Scientist: The target is the cell division protein ZapA, from the Bacteroidota/Chlorobiota group: MSTTVKIQVLGHTLPLKVADHEAKSIQRVGQFVDETLSEFTEAAKNQPESLVLILGAMRIAETLFGEQRKTEALQTEVRTLRQELESLKKESQEALETAAAQGGASGRAEHEIQDEVISSLTKRLEQLVDAHQTGASGTSAPF

The starting antibody Fv is: VH: QVQLQQSGADLVRPGASVKLSCTASGFHLIISTIHWVKQRPEQGLEWIGRILVAFSVPKYAPKFQDKATLTADTSSNTAYLQLSSLTSEDTAVYYCGRIGPYSSWGQGTTLTVSS VL: DIVMTQSQKLMSTSVGDRVSITCKASQIVGTRFAWYQQKPGQSPKPLIYLISYRQTGVPDRFTGSGSGTDFTLTINNVQSDDLADYFCLQYGSIPLTFGAGTKLELK

Folding the sequences together gives this model.
Amino acid sequence: MSTTVKIQVLGHTLPLKVADHEAKSIQRVGQFVDETLSEFTEAAKNQPESLVLILGAMRIAETLFGEQRKTEALQTEVRTLRQELESLKKESQEALETAAAQGGASGRAEHEIQDEVISSLTKRLEQLVDAHQTGASGTSAPF
Amino acid sequence: QVQLQQSGADLVRPGASVKLSCTASGFHLIISTIHWVKQRPEQGLEWIGRILVAFSVPKYAPKFQDKATLTADTSSNTAYLQLSSLTSEDTAVYYCGRIGPYSSWGQGTTLTVSS
Amino acid sequence: DIVMTQSQKLMSTSVGDRVSITCKASQIVGTRFAWYQQKPGQSPKPLIYLISYRQTGVPDRFTGSGSGTDFTLTINNVQSDDLADYFCLQYGSIPLTFGAGTKLELK
């Protein structure tokens, strides 16, 4: 199913026929472009509209490149966190196997070992989250 | 990373002028609008003005038209707020920033005007 | 000048609550309306622009709404990290004008 969305940019109306599920996102794109361009419109009253469009496009491109750099940094951090998780899973499995080999007592003793492993993993995850928030919070705010 | 780094705290005498700086990194000042805001505990946040750097076009709140001058130097990626004829009413924290979807703010500069 | 009025200067809440902070403009404001958060000793941090769009990195428990002269910032499931001053800004008409702020504190 499709709908027609009217996009307002610099006082121009652009009717676009899109799928129903795309209507909200294309409106957001139009509003973002219009907000970017409006930054220049008052100051550019004596300038051709093409200059406003060029500066707006440059601003959007600058933001795109900045977001691409942030994405690459986040992908690296995700890979690092996945490697740490696999290491913790290996440690957890080895700890459980050691407890079983030592002739585990009741189910209570096994639960105590599982609790210790969970506590250790939780502490390591908290350290990784804290380090991520310290380094990543600056990259998530600016464009 | 996007950052606006402001000059350090300043202590000045009444009647003098001061020039506060705001250096951009991670984005290009030439295609940006930089706003300046004054904050005092009992007066709240007051908009001083803005400069669209590409055209060197400042706009000021009427209250600040005779007090403030906004400039920018694209070679150093730095915006400036100059305050003239300083009085105790100019004692405040001054912020530079961008508004809207690209919003980012400097850490602020504390200005103290004292005899 | 457009005067932005935040009628509640101080709001007490508990962790997990839902809080609504209001801002009323003296004249009709278009879509260029924003919300900012400020903690003691820090610069203003952007939360919302264009009435309802969250800035990058802002949790989805923050929502903005309103039109015309009446605007609302809603915080669902308040966390201790959300205890701060909140102020509105209209940025569509010069001079840009801020609300006086609403302080959110824990009961």

Where does it sit?

Colleague: Mainly on helices spanning R28 to T63, where acidic residues flank hydrophobic ones. Antibody residues carry H: or L: for heavy or light chain, numbered sequentially along each; target residues have no prefix. Every structure and binding change here is predicted, not measured.

Scientist: H:V57 touches A43, H:P101 touches F32 and E35, and H:Y102 lies against F32, T36, R59 and T63. Is H:V57S+H:P101S+H:Y102G likely to strengthen binding?

Colleague: No, it is predicted to be neutral. H:S57 grazes A43, H:S101 keeps F32 and adds a backbone hydrogen bond to E35, and glycine loses the tyrosine's contacts. As the pose shifts, H:R98 gains a salt bridge to E62 and L:R32 loses one to E35. These changes may cancel.

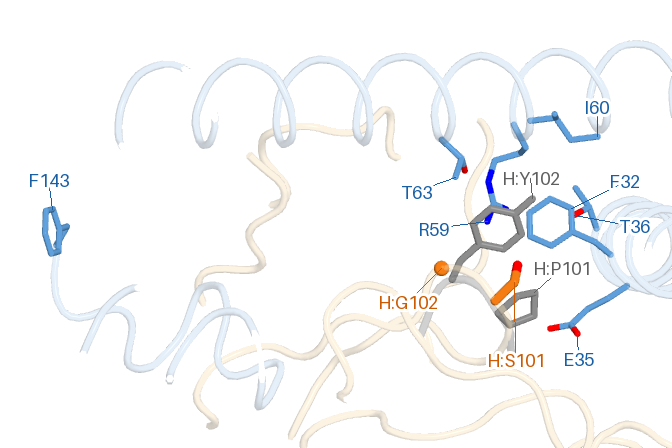
H:Y102G and H:P101S near F32, E35 and R59, with old side chains gray, new ones orange and target residues blue. Throughout, dashed lines are the polar contacts of just the one model drawn; the text goes by what most predictions agree on, which may be fewer bonds.

Scientist: H:S32 only brushes E39 and R59. How does H:S32N affect recognition?

Colleague: Predicted recognition improves, so this becomes the working design. Asparagine hydrogen-bonds to R59 and E62, and H:F27 also meets E62. The longer amide, both donor and acceptor, probably suits this oppositely charged pair.

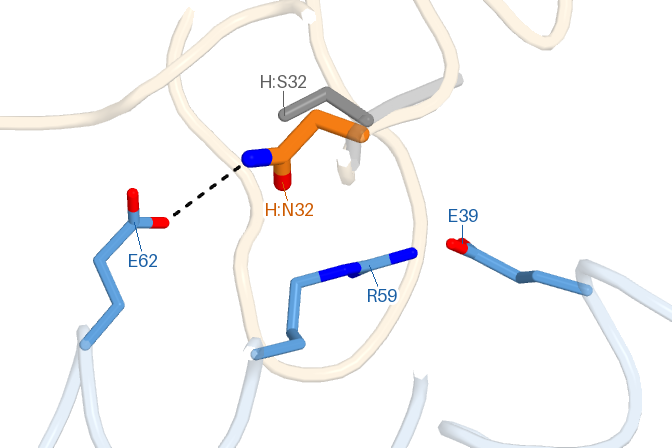
H:S32N with E39, R59 and E62.

Scientist: H:F27 rests on E62, H:L52 on F40 and A43, and H:I99 has no steady contact. Does H:F27R+H:L52N+H:I99L gain or lose affinity?

Colleague: It loses a great deal of predicted affinity, and no reliable pose emerges. A polar amide may suit F40 poorly, but no mutation is isolated.

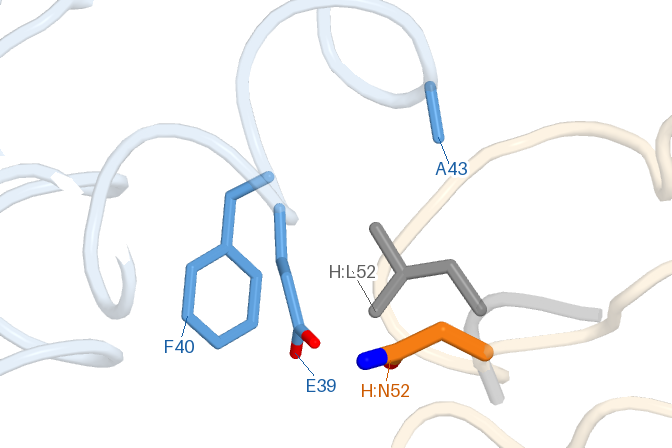
H:L52N near F40 and A43, laid onto the earlier design's pose.

Scientist: H:I31 contacts M58, R59 and E62, H:P101 contacts F32 and E35, and L:Y53 contacts R28 and Q31. What does H:I31V+H:P101V+L:Y53R do to affinity?

Colleague: It reduces it in the prediction. H:V31 keeps only M58, H:V101 matches proline's contacts, and L:R53 bonds to Q31 but puts positive charge beside R28. The pose shifts and other packing loosens. Lost contact and repulsion may both contribute.

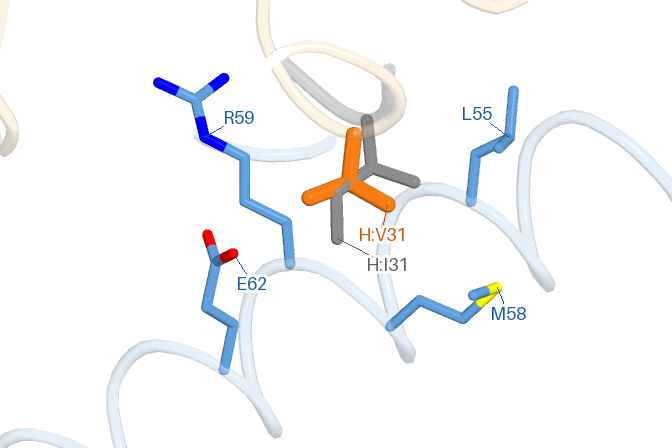
H:I31V with M58, R59 and E62.

Scientist: Besides H:I31's contacts, H:R50 pairs with E42, and H:F55 covers A43, A44, Q47, L51 and L55. What's the verdict on H:I31S+H:R50Y+H:F55S?

Colleague: Strongly unfavourable, with much weaker predicted binding and an uncertain placement. Removing two hydrophobic side chains and a salt bridge together is plausibly too much.

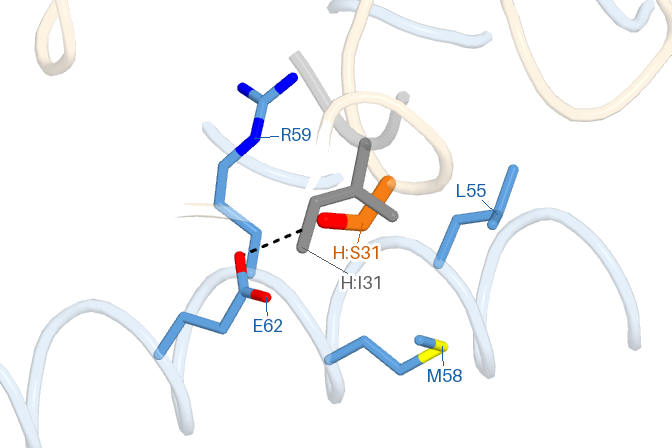
H:I31S with M58, R59 and E62.

Scientist: L:L50 touches Q31 and E35, L:T56 grazes K70 and the target's tail, and L:Y91 hydrogen-bonds to E35. Is L:L50T+L:T56Q+L:Y91W likely to strengthen binding?

Colleague: No, the prediction is about level. L:T50 bonds to E35 and L:Q56 to K70, but L:W91 and L:R32 largely let go of E35 in a shifted pose. That looks like an even trade.

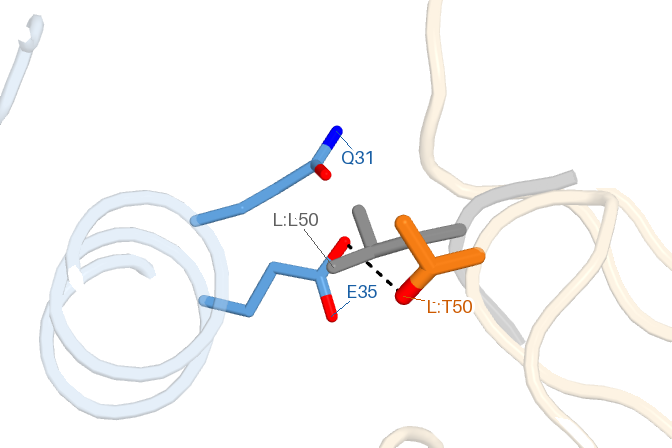
L:L50T with Q31 and E35.

Scientist: H:Y102 hydrogen-bonds to T36 beside R59, L:R32 forms salt bridges with D34 and E35, and L:R54 touches S140. How does H:Y102R+L:R32S+L:R54P affect recognition?

Colleague: Predicted recognition suffers, and the pose moves. H:R102 bonds to T63 but sits near the like-charged R59, L:S32 hardly reaches E35, and L:P54 makes no stable contact. Poorer charge matching is a likely cause.

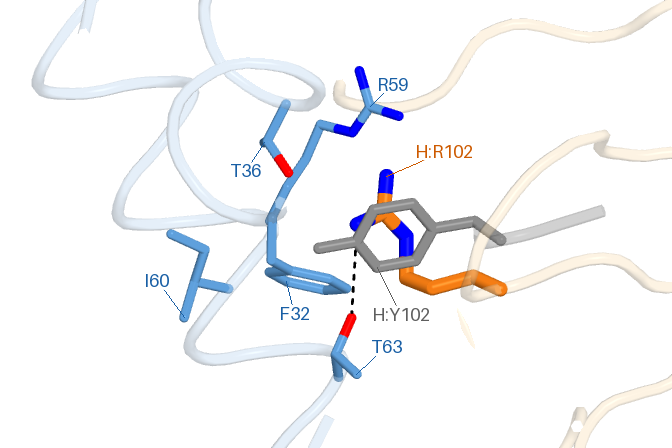
H:Y102R with T36, R59 and T63.

Scientist: H:F55 spans the patch from A43 to L55. Does H:F55L alone gain or lose affinity?

Colleague: Neither; predicted affinity is conserved. Leucine keeps just A43 and A44, suggesting that the ring's extra reach adds little.

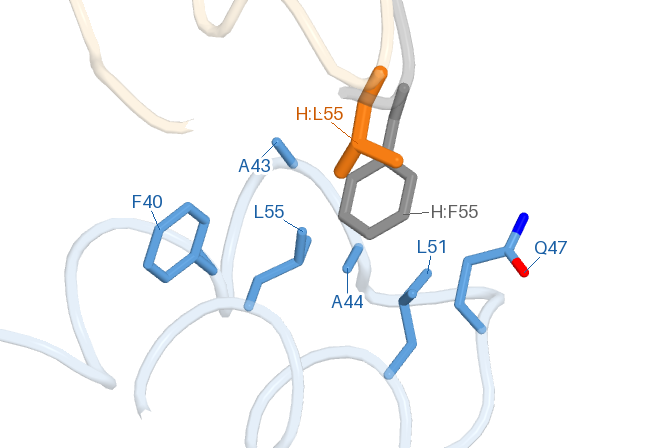
H:F55L with A43, A44, L51 and L55.

Scientist: H:H28 hydrogen-bonds to E62, H:F55 covers that patch, and H:Y102 bonds to T36. What does H:H28L+H:F55R+H:Y102F do to affinity?

Colleague: It sharply reduces predicted affinity, leaving no dependable pose. Charge on a hydrophobic patch is one suspect, though two hydrogen-bonding groups also disappear.

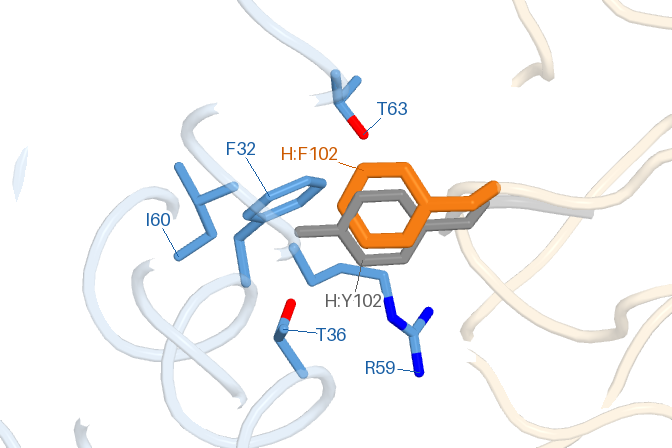
H:Y102F with F32, T36 and R59.

Scientist: H:V57 still touches A43, H:P101 meets F32 and E35, and H:Y102 lies between F32 and T63. What's the verdict on H:V57S+H:P101S+H:Y102S?

Colleague: Favourable: predicted binding improves, giving a new working design. H:S101 bonds to E35 through both backbone and side chain, while H:S57 and H:S102 only skim the target. The pose shifts and L:R32 releases E35. The hydroxyl bond may help, but the earlier glycine version also lacked H:N32, so the comparison cannot assign credit.

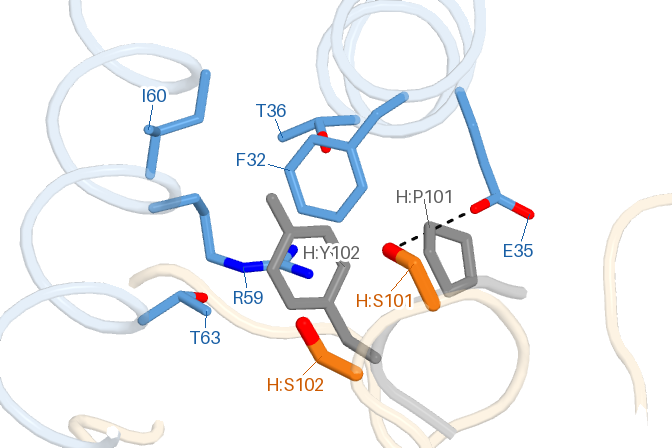
H:Y102S and H:P101S with F32, E35, R59 and T63.

Scientist: H:H28 bonds to E62, H:I34 has no steady contact, and H:F55 touches A43, A44, L51 and L55. Is H:H28F+H:I34M+H:F55L likely to strengthen binding?

Colleague: No, it is modelled as neutral. H:F28 keeps the backbone bond to E62, H:M34 stays off the target, and H:L55 gives up only L51. Probably enough contact survives.

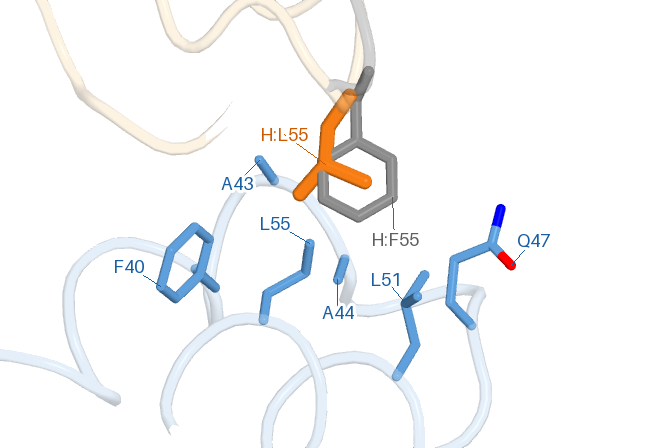
H:F55L with A43, A44, L51 and L55.

Scientist: H:F55 holds that same patch, while L:T31 and L:Q55 make no lasting contact. How does H:F55L+L:T31N+L:Q55H affect recognition?

Colleague: Predicted recognition improves, and all three enter the working design. H:L55 retains A43, A44 and L55, L:N31 brushes Q31, and L:H55 stays clear. Elsewhere, L:R32 regains packing against E35 and L:Y49 bonds to R28. Since H:F55L alone is neutral in an earlier design, the light-chain mutations may help indirectly; their own contacts explain little.

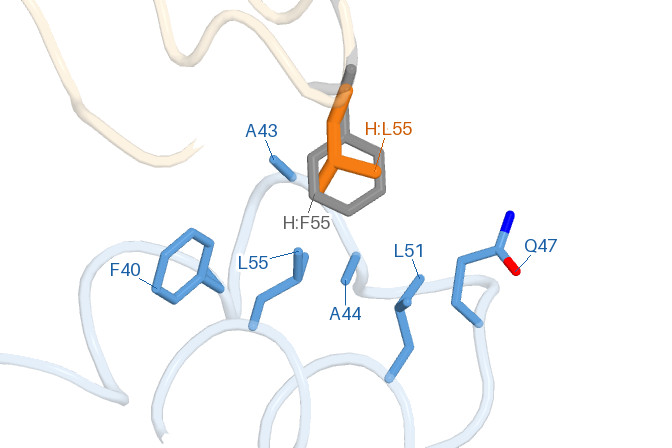
H:F55L with A43, A44 and L55.

Scientist: H:L55 now covers the alanines and the target's L55, H:S56 has no steady contact, and H:S57 touches A43. Does H:L55F+H:S56G+H:S57V gain or lose affinity?

Colleague: Neither; computed affinity holds. Phenylalanine recovers L51, H:G56 and H:V57 stay off the target, and H:L52 picks up A43. The loop seems able to cover this patch either way.

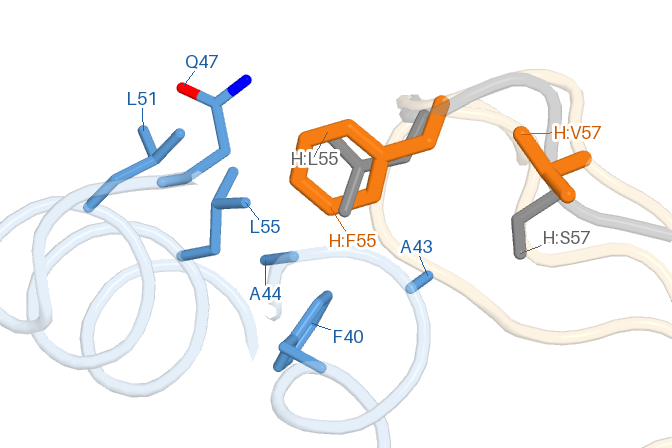
H:L55F and H:S57V near A43, L51 and L55.

Scientist: H:H28 bonds to E62 through backbone and side chain. What does H:H28F alone do to affinity?

Colleague: It leaves predicted affinity about the same. The backbone bond and ring packing persist, so histidine's side-chain bond appears dispensable.

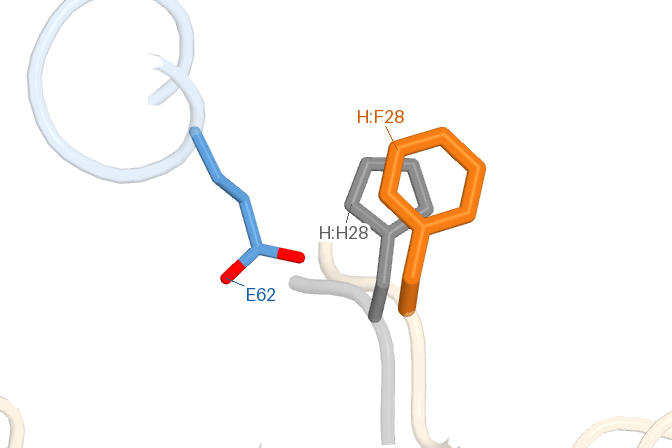
H:H28F with E62.

Scientist: H:T33 hydrogen-bonds to E39, while H:I34 and H:S103 lack steady contacts. What's the verdict on H:T33S+H:I34M+H:S103G?

Colleague: Neutral, with predicted binding essentially unchanged despite a shifted pose. H:S33 keeps the bond and adds backbone bonding and packing with E39; the others remain out of contact. Retaining a hydroxyl probably suffices.

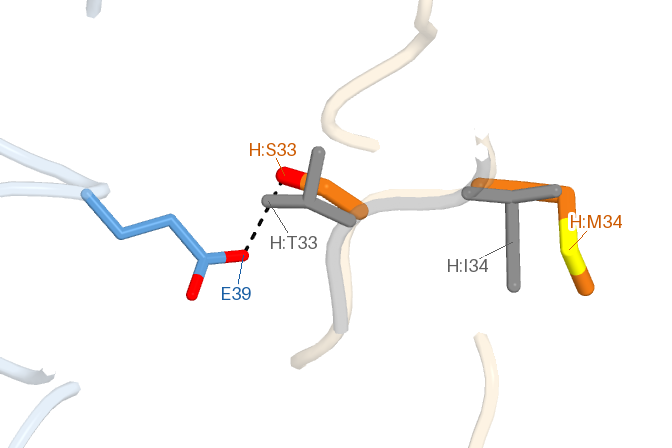
H:T33S and H:I34M near E39.

Scientist: H:H28 holds E62, H:L55 covers the alanines, and L:Y53 lies against R28 and bonds to Q31. Is H:H28F+H:L55F+L:Y53F likely to strengthen binding?

Colleague: No, the prediction is again level. H:F28 keeps its backbone bond, H:F55 reaches L51, and L:F53 retains packing without its hydrogen bond. The pose shifts, L:Y49 releases R28, and H:R98 pairs with E62. Heavy-chain gains may offset light-chain losses.

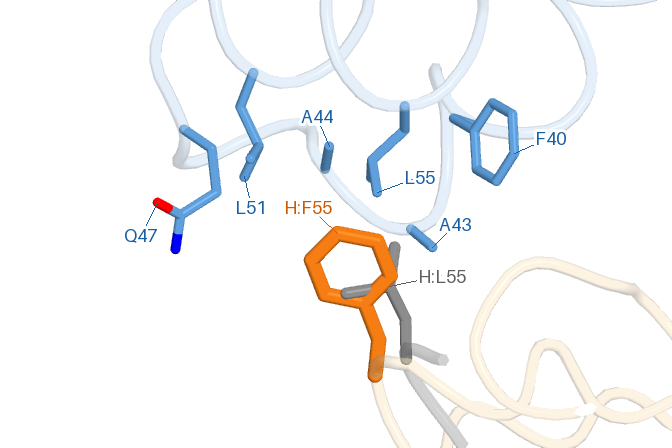
H:L55F with A43, A44, L51 and L55.

Scientist: Which design comes out best overall?

Colleague: The one carrying H:S32N+H:F55L+H:V57S+H:P101S+H:Y102S+L:T31N+L:Q55H. Its predicted binding is far better than the start's, with moderate confidence in the interface.

Its sequence is: VH: QVQLQQSGADLVRPGASVKLSCTASGFHLIINTIHWVKQRPEQGLEWIGRILVALSSPKYAPKFQDKATLTADTSSNTAYLQLSSLTSEDTAVYYCGRIGSSSSWGQGTTLTVSS VL: DIVMTQSQKLMSTSVGDRVSITCKASQIVGNRFAWYQQKPGQSPKPLIYLISYRHTGVPDRFTGSGSGTDFTLTINNVQSDDLADYFCLQYGSIPLTFGAGTKLELK

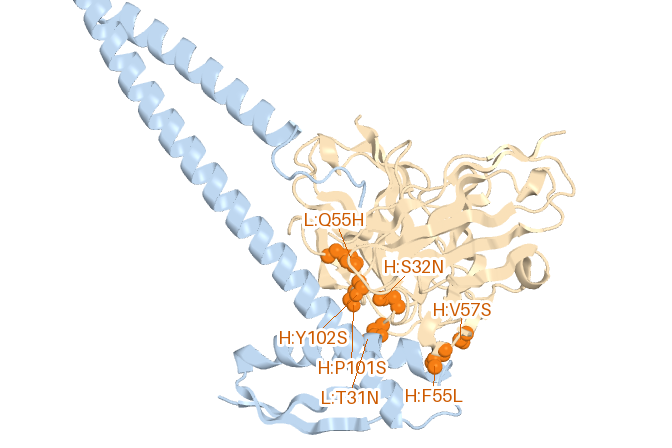
The final complex, with the target pale blue, the binder pale orange and side chains that differ from the start as orange spheres.

Scientist: So what does this target want from a binder?

Colleague: The predictions favour polar partners for its charged residues. The clearest is asparagine at H:32, bridging R59 and E62. Hydroxyls at H:33, H:101 and L:91 serve E39 and E35, while H:K59 and L:R32 pair with E42 and D34. At H:28, either histidine or phenylalanine preserves the backbone bond to E62.

They also favour hydrophobic cover: isoleucine at H:31 against M58, leucine at H:52 against F40, and leucine or phenylalanine at H:55 over A43 and A44. An aromatic ring at L:53 suits R28 and Q31, whereas H:102 can be small.

Avoid adding positive charge beside R28 or R59, stripping L:R32's charge, shrinking H:I31, or making H:52 and H:55 polar. Those warnings come from combined mutations, so each remains an inference.